Researcher: The target is AllS, an HTH-type transcriptional activator from Halomonadaceae, possibly just one domain: MFMIQPQWLRTFETLVESGSFTRAAERLDLTQAAVSQHIKHLETRLGQLLLRQSRSLELTRLAMLCLTINRSCGSPISVYSSA

The starting design is a nanobody: QVQLVESGGGLVQPGGSLRLSCAASGSDFSVYSYGWYRQAPGKQRELVAHIALRGTTNYADSVKGRFTISRDNAKNTVYLQMNSLKPEDTAVYYCNEARVRITDDGWPTESDVDSWGQGTQVTVSS

A model of the two together, with the target as the first chain:
């Protein structure tokens, strides 16, 4: 399992706090596509963080606990990442 | 069983201040977002303030600069500091708990609320 890039975690935290991809992208000076890719990178390492609902995306319980209990949302096993 | 208990409402003159409290129990406070809604007689309930897990706040335009929402995770309590109160602020104020949602504009909708308090009356009159 590869290391979690700090920028992906920062993006996810900003997404959660701002409540939308648009506002997170603005705050981070990124495109919405870049924000989405950072979330996908996290989910590849950690498991599902967002659940699709009909009108919104909801955080999984894992995502909520990672954001409050383990602020890094780090992986149990780390290797060097080329990203 | 989740319980949200509001307190701190009352009668105050225009220009005055009140601090509302919302004590949460029966849930893991740290993993939820919280908000304050209000409902005046004959009006629809409206969200006036919202606070995310890490403390990011959002306000309705009608209360910006006058109201401040905060949370104390150690006490499982949410606060609404209301300053420069106006007669138009007269309403029942409801605390709410919701799981974090990602929406188009970043505002939760009333349908996304998971739990409501019983409400506390705020009356602003001379």
């Amino acid at each position: 399992m590869f290391m979690i890039q700090p920028q992906w975690l920062r993006t996810f935290e900003t997404l959660v706090e701002s409540g939308s991809f648009t506002r997170a992208a603005e705050r981070l000076d990124l495109t919405q596509a870049a924000v989405s890719q950072h979330i996908k990178h996290l989910e590849t390492r950690l498991g599902q963080l967002l659940l699709r609902q009909s009108r919104s995306l909801e955080l999984t319980r894992l995502a909520m606990l990672c954001l409050t209990i383990n602020r890094s949302c780090g992986s149990p096993i780390s290797v060097y990442s080329s990203a | 069983q989740v319980q949200l208990v509001e307190s701190g409402g009352g009668l105050v003159q225009p220009g005055g201040s009140l601090r509302l409290s919302c004590a949460a129990s029966g849930s893991d406070f740290s993993v939820y977002s919280y908000g304050w809604y209000r409902q005046a007689p004959g009006k629809q309930r409206e969200l006036v303030a919202h606070i995310a897990l890490r403390g990011t706040t959002n306000y309705a335009d009608s209360v910006k600069g006058r109201f401040t929402i905060s949370r104390d995770n150690a006490k499982n309590t949410v606060y609404l500091q209301m300053n420069s109160l106006k007669p138009e602020d007269t309403a029942v104020y409801y605390c709410n708990e919701a799981r974090v949602r990602i929406t188009d504009d970043g505002w939760p909708t009333e349908s996304d609320v998971d739990s409501w308090g019983q409400g506390t009356q705020v009356t602003v009159s001379s």

How does it sit?

Modeller: Numbering each chain sequentially, the binder's CDR2 wraps the target's helical Glu17 in hydrogen bonds. CDR3 runs along the target's Leu57–Leu59 strand and Gly19 loop, while Val31 of CDR1 rests against target Met64 and Thr68. All structures and binding effects here are model predictions, so experiments might show something different.

Researcher: Does the first candidate, A52G, undermine what the starting baseline does well?

Modeller: Yes, predicted binding weakens. Ala52's contact with target Glu17 disappears, along with neighbouring Leu53's backbone hydrogen bond to it. The methyl group may help steady CDR2 in this design.

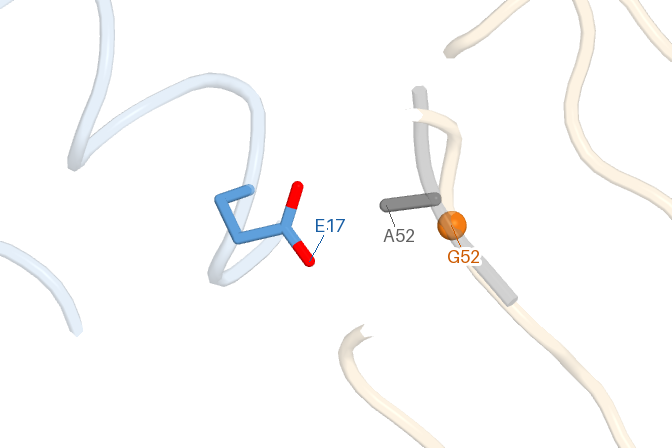
A52G beside target Glu17, with the old side chain gray, the new orange and target residues blue. In every panel, a dashed line is a polar contact in that particular model; only those that persist from model to model count as bonds in the text.

Researcher: Does W107E loosen the binder's hold?

Modeller: Yes, the predicted hold is greatly reduced. Trp107 in CDR3 has no lasting target contact, yet with glutamate the binder cannot be placed reliably. The contacts don't explain why.

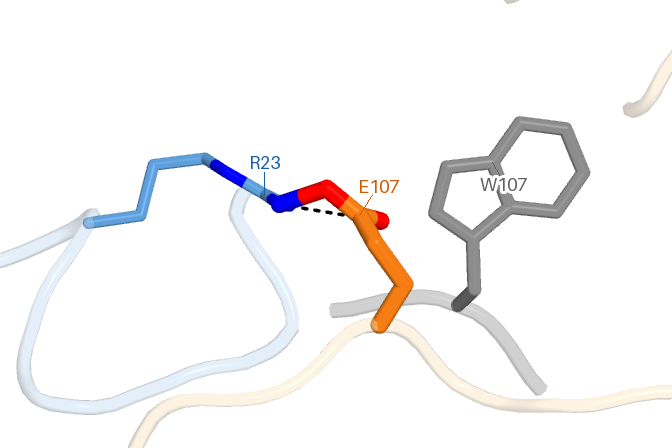
W107E with target Arg23.

Researcher: Briefly: V31I and binding?

Modeller: No appreciable predicted effect. Isoleucine meets target Met64 and Thr68 just as valine does, so the extra carbon seems tolerated. The baseline keeps valine.

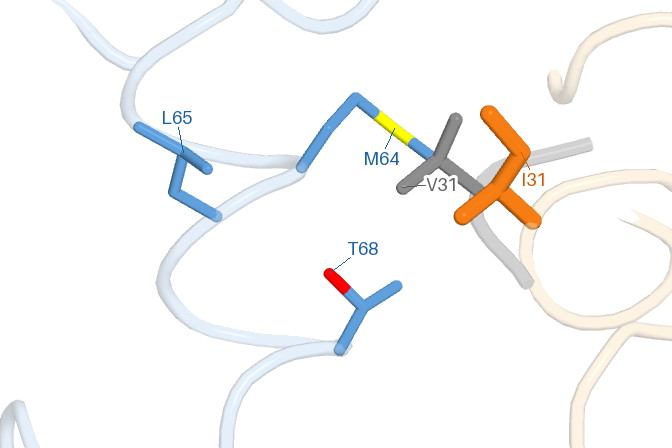
V31I with target Met64, Leu65 and Thr68.

Researcher: Is V100S likely to make the binder stickier?

Modeller: No, predicted binding is about unchanged, and the baseline stands. Val100 touches target Val16 and Leu59; serine loses Val16 but adds a backbone hydrogen bond with Leu59. Binder Arg99 also settles against target Glu58, while Leu53 loses its bond to Glu17. These changes may cancel.

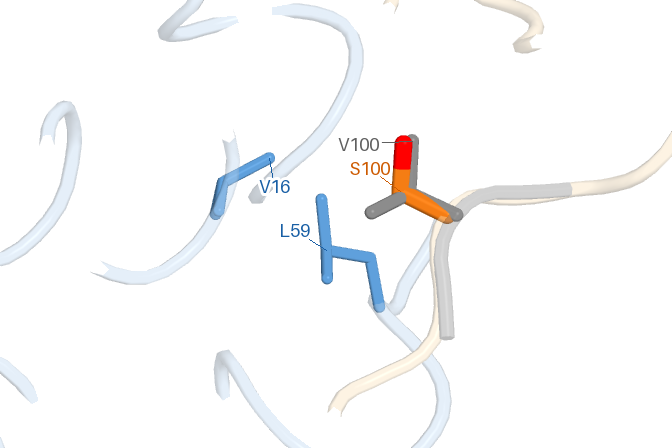
V100S with target Val16 and Leu59.

Researcher: Would V31E with G106Y help or hurt?

Modeller: Hurt, by prediction, and the binding position becomes uncertain. Glutamate puts charge where Val31 meets target Met64 and Thr68. Tyrosine adds bulk where Gly106 skims the target's Ser18–Ser20 stretch and Arg23. Either could be responsible.

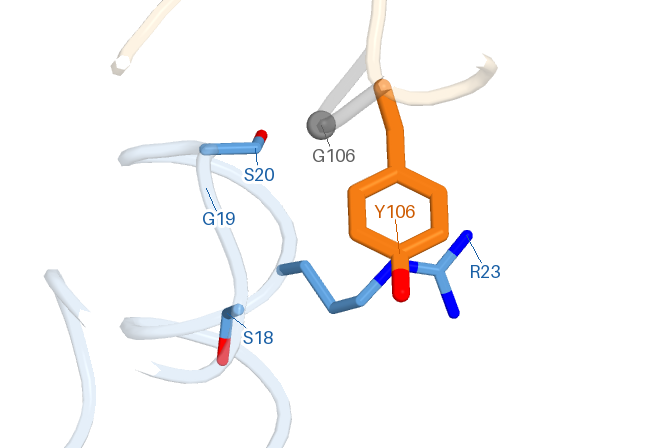
G106Y with target Ser18, Gly19, Ser20 and Arg23.

Researcher: Does R99G undermine the baseline?

Modeller: Yes, severely in the prediction, leaving no dependable docking. Arg99 forms a salt bridge with target Glu58 and lies against Met64. Glycine can do neither and may also slacken CDR3.

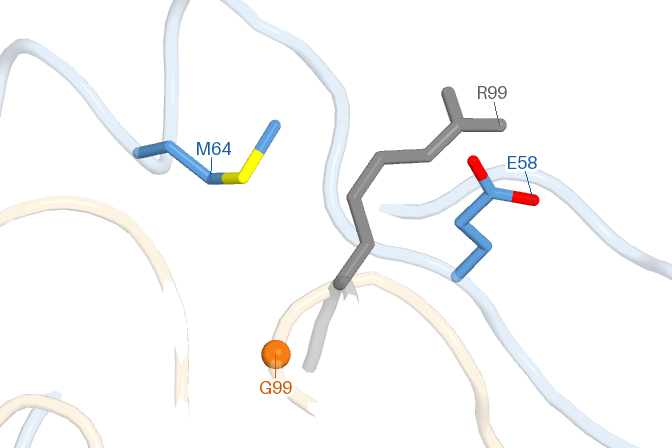
R99G laid onto the earlier design's pose, with target Glu58 and Met64.

Researcher: Do A52T and R101K together reduce the hold?

Modeller: Yes, the modelled hold drops sharply, and placement is unreliable. Threonine might crowd target Glu17 where Ala52 fits. Lysine keeps Arg101's charge but lacks its flat guanidinium group, which may matter beside target Glu58. The effects can't be separated.

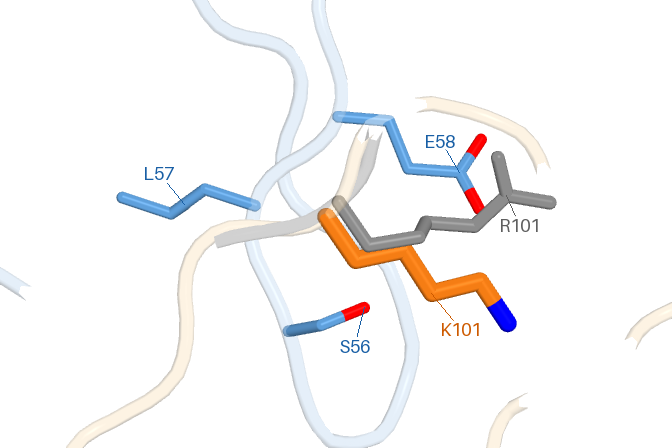
R101K with target Ser56, Leu57 and Glu58.

Researcher: Briefly: S30G plus I102L?

Modeller: Predicted to impair binding, with no trustworthy pose. Ser30 only grazes target Thr68, whereas Ile102 nestles among Leu15, Gly19, Ser20, Phe21 and Leu57, pairing backbones with the last. Leucine's different branching may fit poorly, though glycine could contribute too.

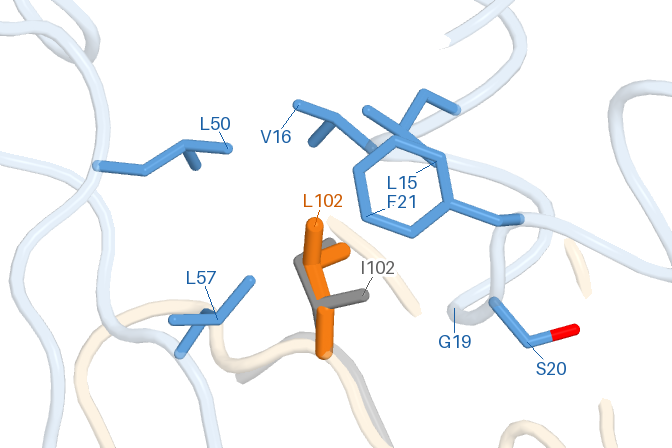
I102L with target Leu15, Gly19, Ser20, Phe21 and Leu57.

Researcher: Are S30D and D104W likely to make it stickier?

Modeller: No, predicted binding stays level, so neither is kept. Asp30 makes no steady contact. Asp104 only brushes the target, while Trp104 leans on Phe21 and forms backbone hydrogen bonds with Phe21 and Thr22. Despite other gains nearby, binder Ile102 loses side-chain contact with target Gly19, Ser20 and Leu57, suggesting CDR3 trades one fit for another.

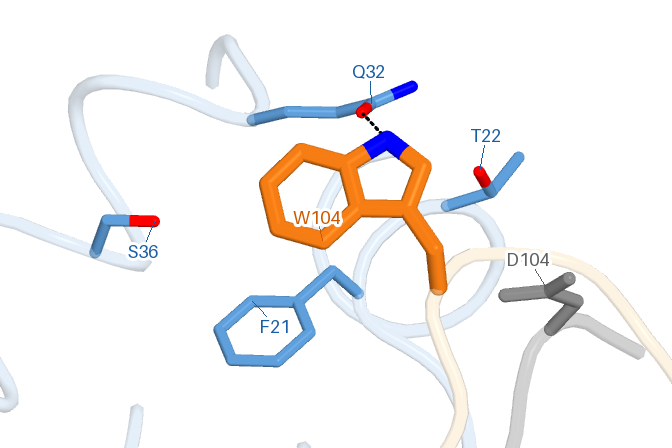
D104W with target Phe21 and Thr22.

Researcher: Would S30F with R54Y help or hurt?

Modeller: Help, by a large predicted margin, making this the new baseline. Phe30 covers target Leu67, where serine only grazed Thr68. Tyr54 gives up arginine's hydrogen bond to Leu67's backbone but lies along target Glu13 and Glu17, keeping its backbone bond to Glu17. Binder Leu53 gains target Val16, while Val31 loses Thr68. The rings probably bury more helix surface, but neither earns the credit alone.

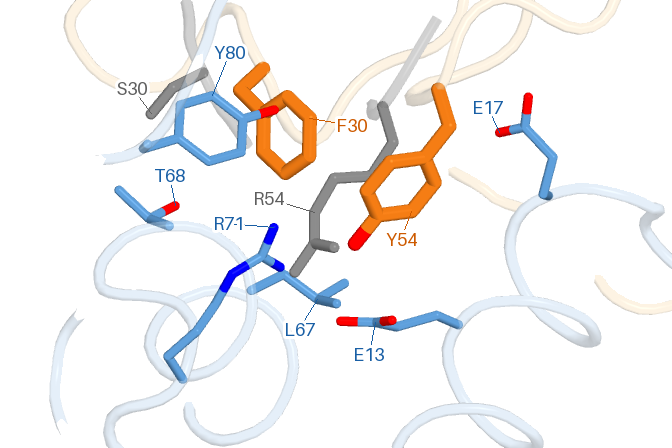
S30F and R54Y with target Glu13, Glu17, Leu67 and Thr68.

Researcher: Does S33R undermine that baseline?

Modeller: No, it is predicted to build on it, and is carried forward. Ser33 in CDR1 has no steady contact, whereas arginine reaches the backbone of target Val16 with a hydrogen bond. Its length probably bridges a gap serine cannot. Binder Arg99 also gains close contact with target Glu58.

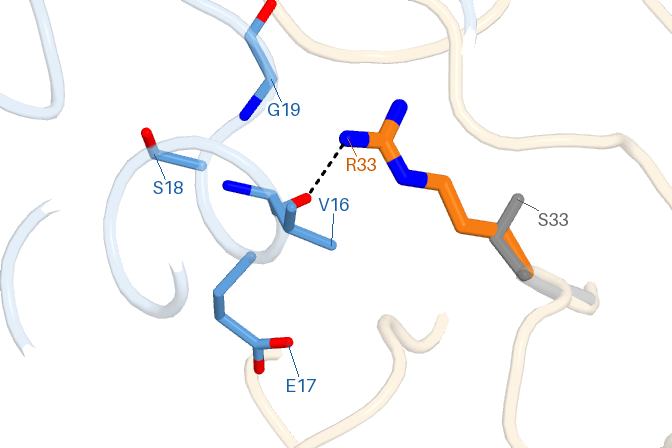
S33R with target Val16, Glu17, Ser18 and Gly19.

Researcher: Do L53F and V100S reduce the hold?

Modeller: Yes, greatly, in the model. Phe53 keeps the backbone bond to target Glu17 but loses Val16, and Ser100 hardly reaches Val16 or Leu59. Target Leu67 swaps binder Phe30 for Tyr54. V100S alone was neutral on the earlier baseline, so phenylalanine, or uncovering Val16 from both sides, may be the cause.

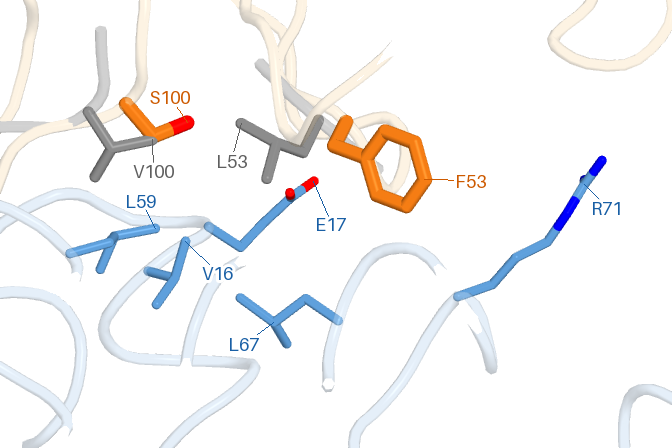
L53F and V100S with target Val16, Glu17, Leu59 and Leu67.

Researcher: Briefly: A52G on the current baseline?

Modeller: No clear predicted effect, and alanine stays. Contact with target Glu17 fades, but this time Leu53 keeps its hydrogen bond. The intervening substitutions may support CDR2 enough to spare the methyl group.

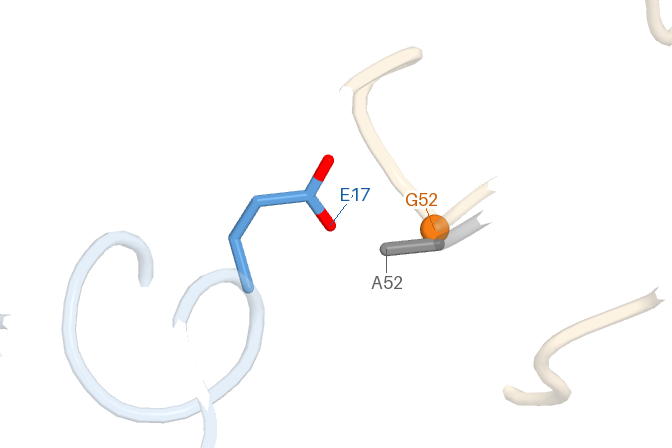
A52G with target Glu17.

Researcher: Is D28A likely to make it stickier?

Modeller: No, predicted binding barely moves, and Asp28 stays. Neither residue at this CDR1 position engages the target steadily, so the charge appears dispensable.

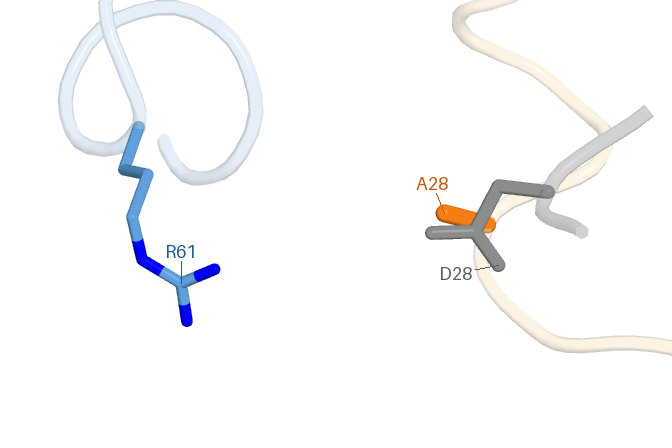
D28A with target Arg61.

Researcher: Would F30L with W107E help or hurt?

Modeller: Help, by prediction, and both enter the baseline. Position 30 shifts from target Leu67 to Arg71. Unlike the uninvolved tryptophan, Glu107 forms a salt bridge with target Arg23, and binder Gly106's backbone bonds to that arginine too. Charge pairing is a plausible gain, but W107E alone was strongly unfavourable in the starting design. Any benefit seems to depend on the other substitutions, and leucine's share is unknown.

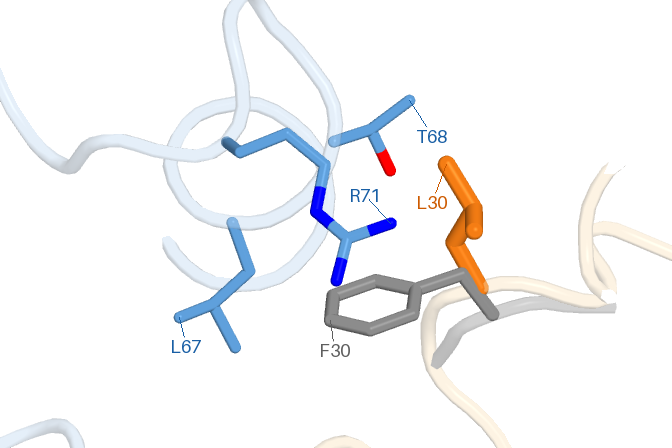
F30L with target Leu67, Thr68 and Arg71.

Researcher: Do L53V and T56S undermine this baseline?

Modeller: Yes, predicted binding falls. Val53 retains target Val16 and Glu17 and adds a backbone bond to Arg71, while Val31 gains Leu67. But Ser56, though still holding Glu17, lacks threonine's hydrogen bond to target Arg27, and Gly106 loses Arg23. Those polar losses may outweigh the gains; neither substitution is isolated.

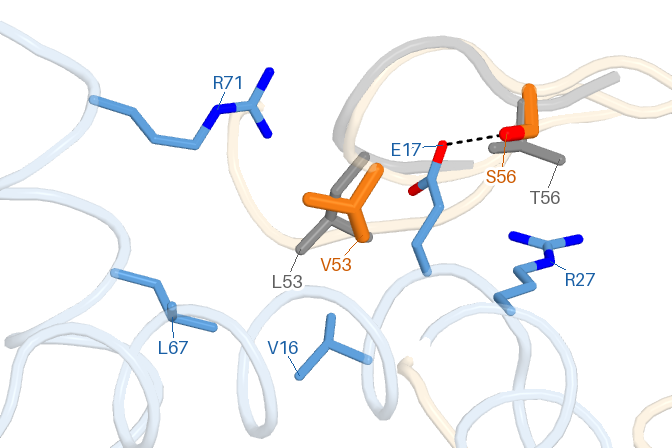
L53V and T56S with target Val16, Glu17, Arg27 and Arg71.

Researcher: Do D28T and G55P reduce the hold?

Modeller: Yes, the predicted hold is much weaker, with no reliable placement. Asp28 has no steady contact and tolerates alanine, so proline is the likelier cause. It lacks the backbone NH that Gly55 can offer target Glu17, and restricts the turn.

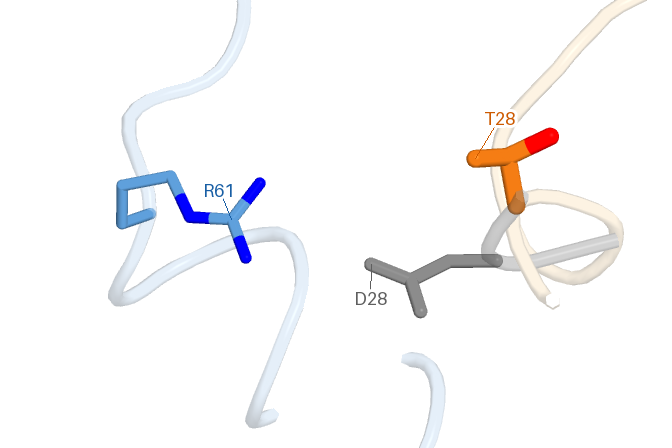
D28T laid onto the earlier design's pose, with target Arg61.

Researcher: Which design is best overall?

Modeller: The one carrying S30L, S33R, R54Y and W107E, with a confidently modelled interface and far better predicted binding than the start: QVQLVESGGGLVQPGGSLRLSCAASGSDFLVYRYGWYRQAPGKQRELVAHIALYGTTNYADSVKGRFTISRDNAKNTVYLQMNSLKPEDTAVYYCNEARVRITDDGEPTESDVDSWGQGTQVTVSS

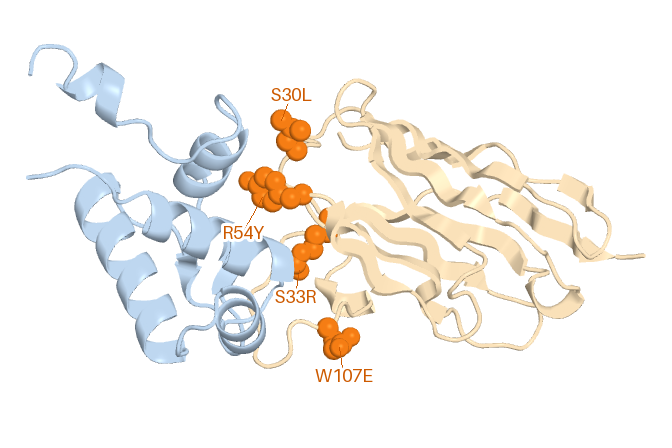
The final complex, with the target pale blue, the binder pale orange and side chains differing from the start as orange spheres.

Researcher: What does this target want from a binder?

Modeller: The predictions favour a CDR2 backbone that hydrogen-bonds to target Glu17, with a small residue at binder position 52, glycine at 55 and threonine at 56, which also reaches target Arg27. Aromatic Tyr54 along target Glu13 and a hydrophobic residue at position 30 do well together.

They also favour nonpolar cover from binder Val31 on Met64, Leu53 and Val100 around Val16, and Ile102 among Leu15, Phe21 and Leu57. Around these, binder Arg33 reaches Val16's backbone, Arg99 and Arg101 pair with Glu58, and Glu107 pairs with Arg23, though that glutamate is favoured only alongside the other substitutions.

The predictions argue against removing Arg99's side chain and, less certainly because these changes come in pairs, against proline at 55, charge at 31, bulk at 53 or 106, and seemingly conservative swaps at 52, 56, 101 and 102.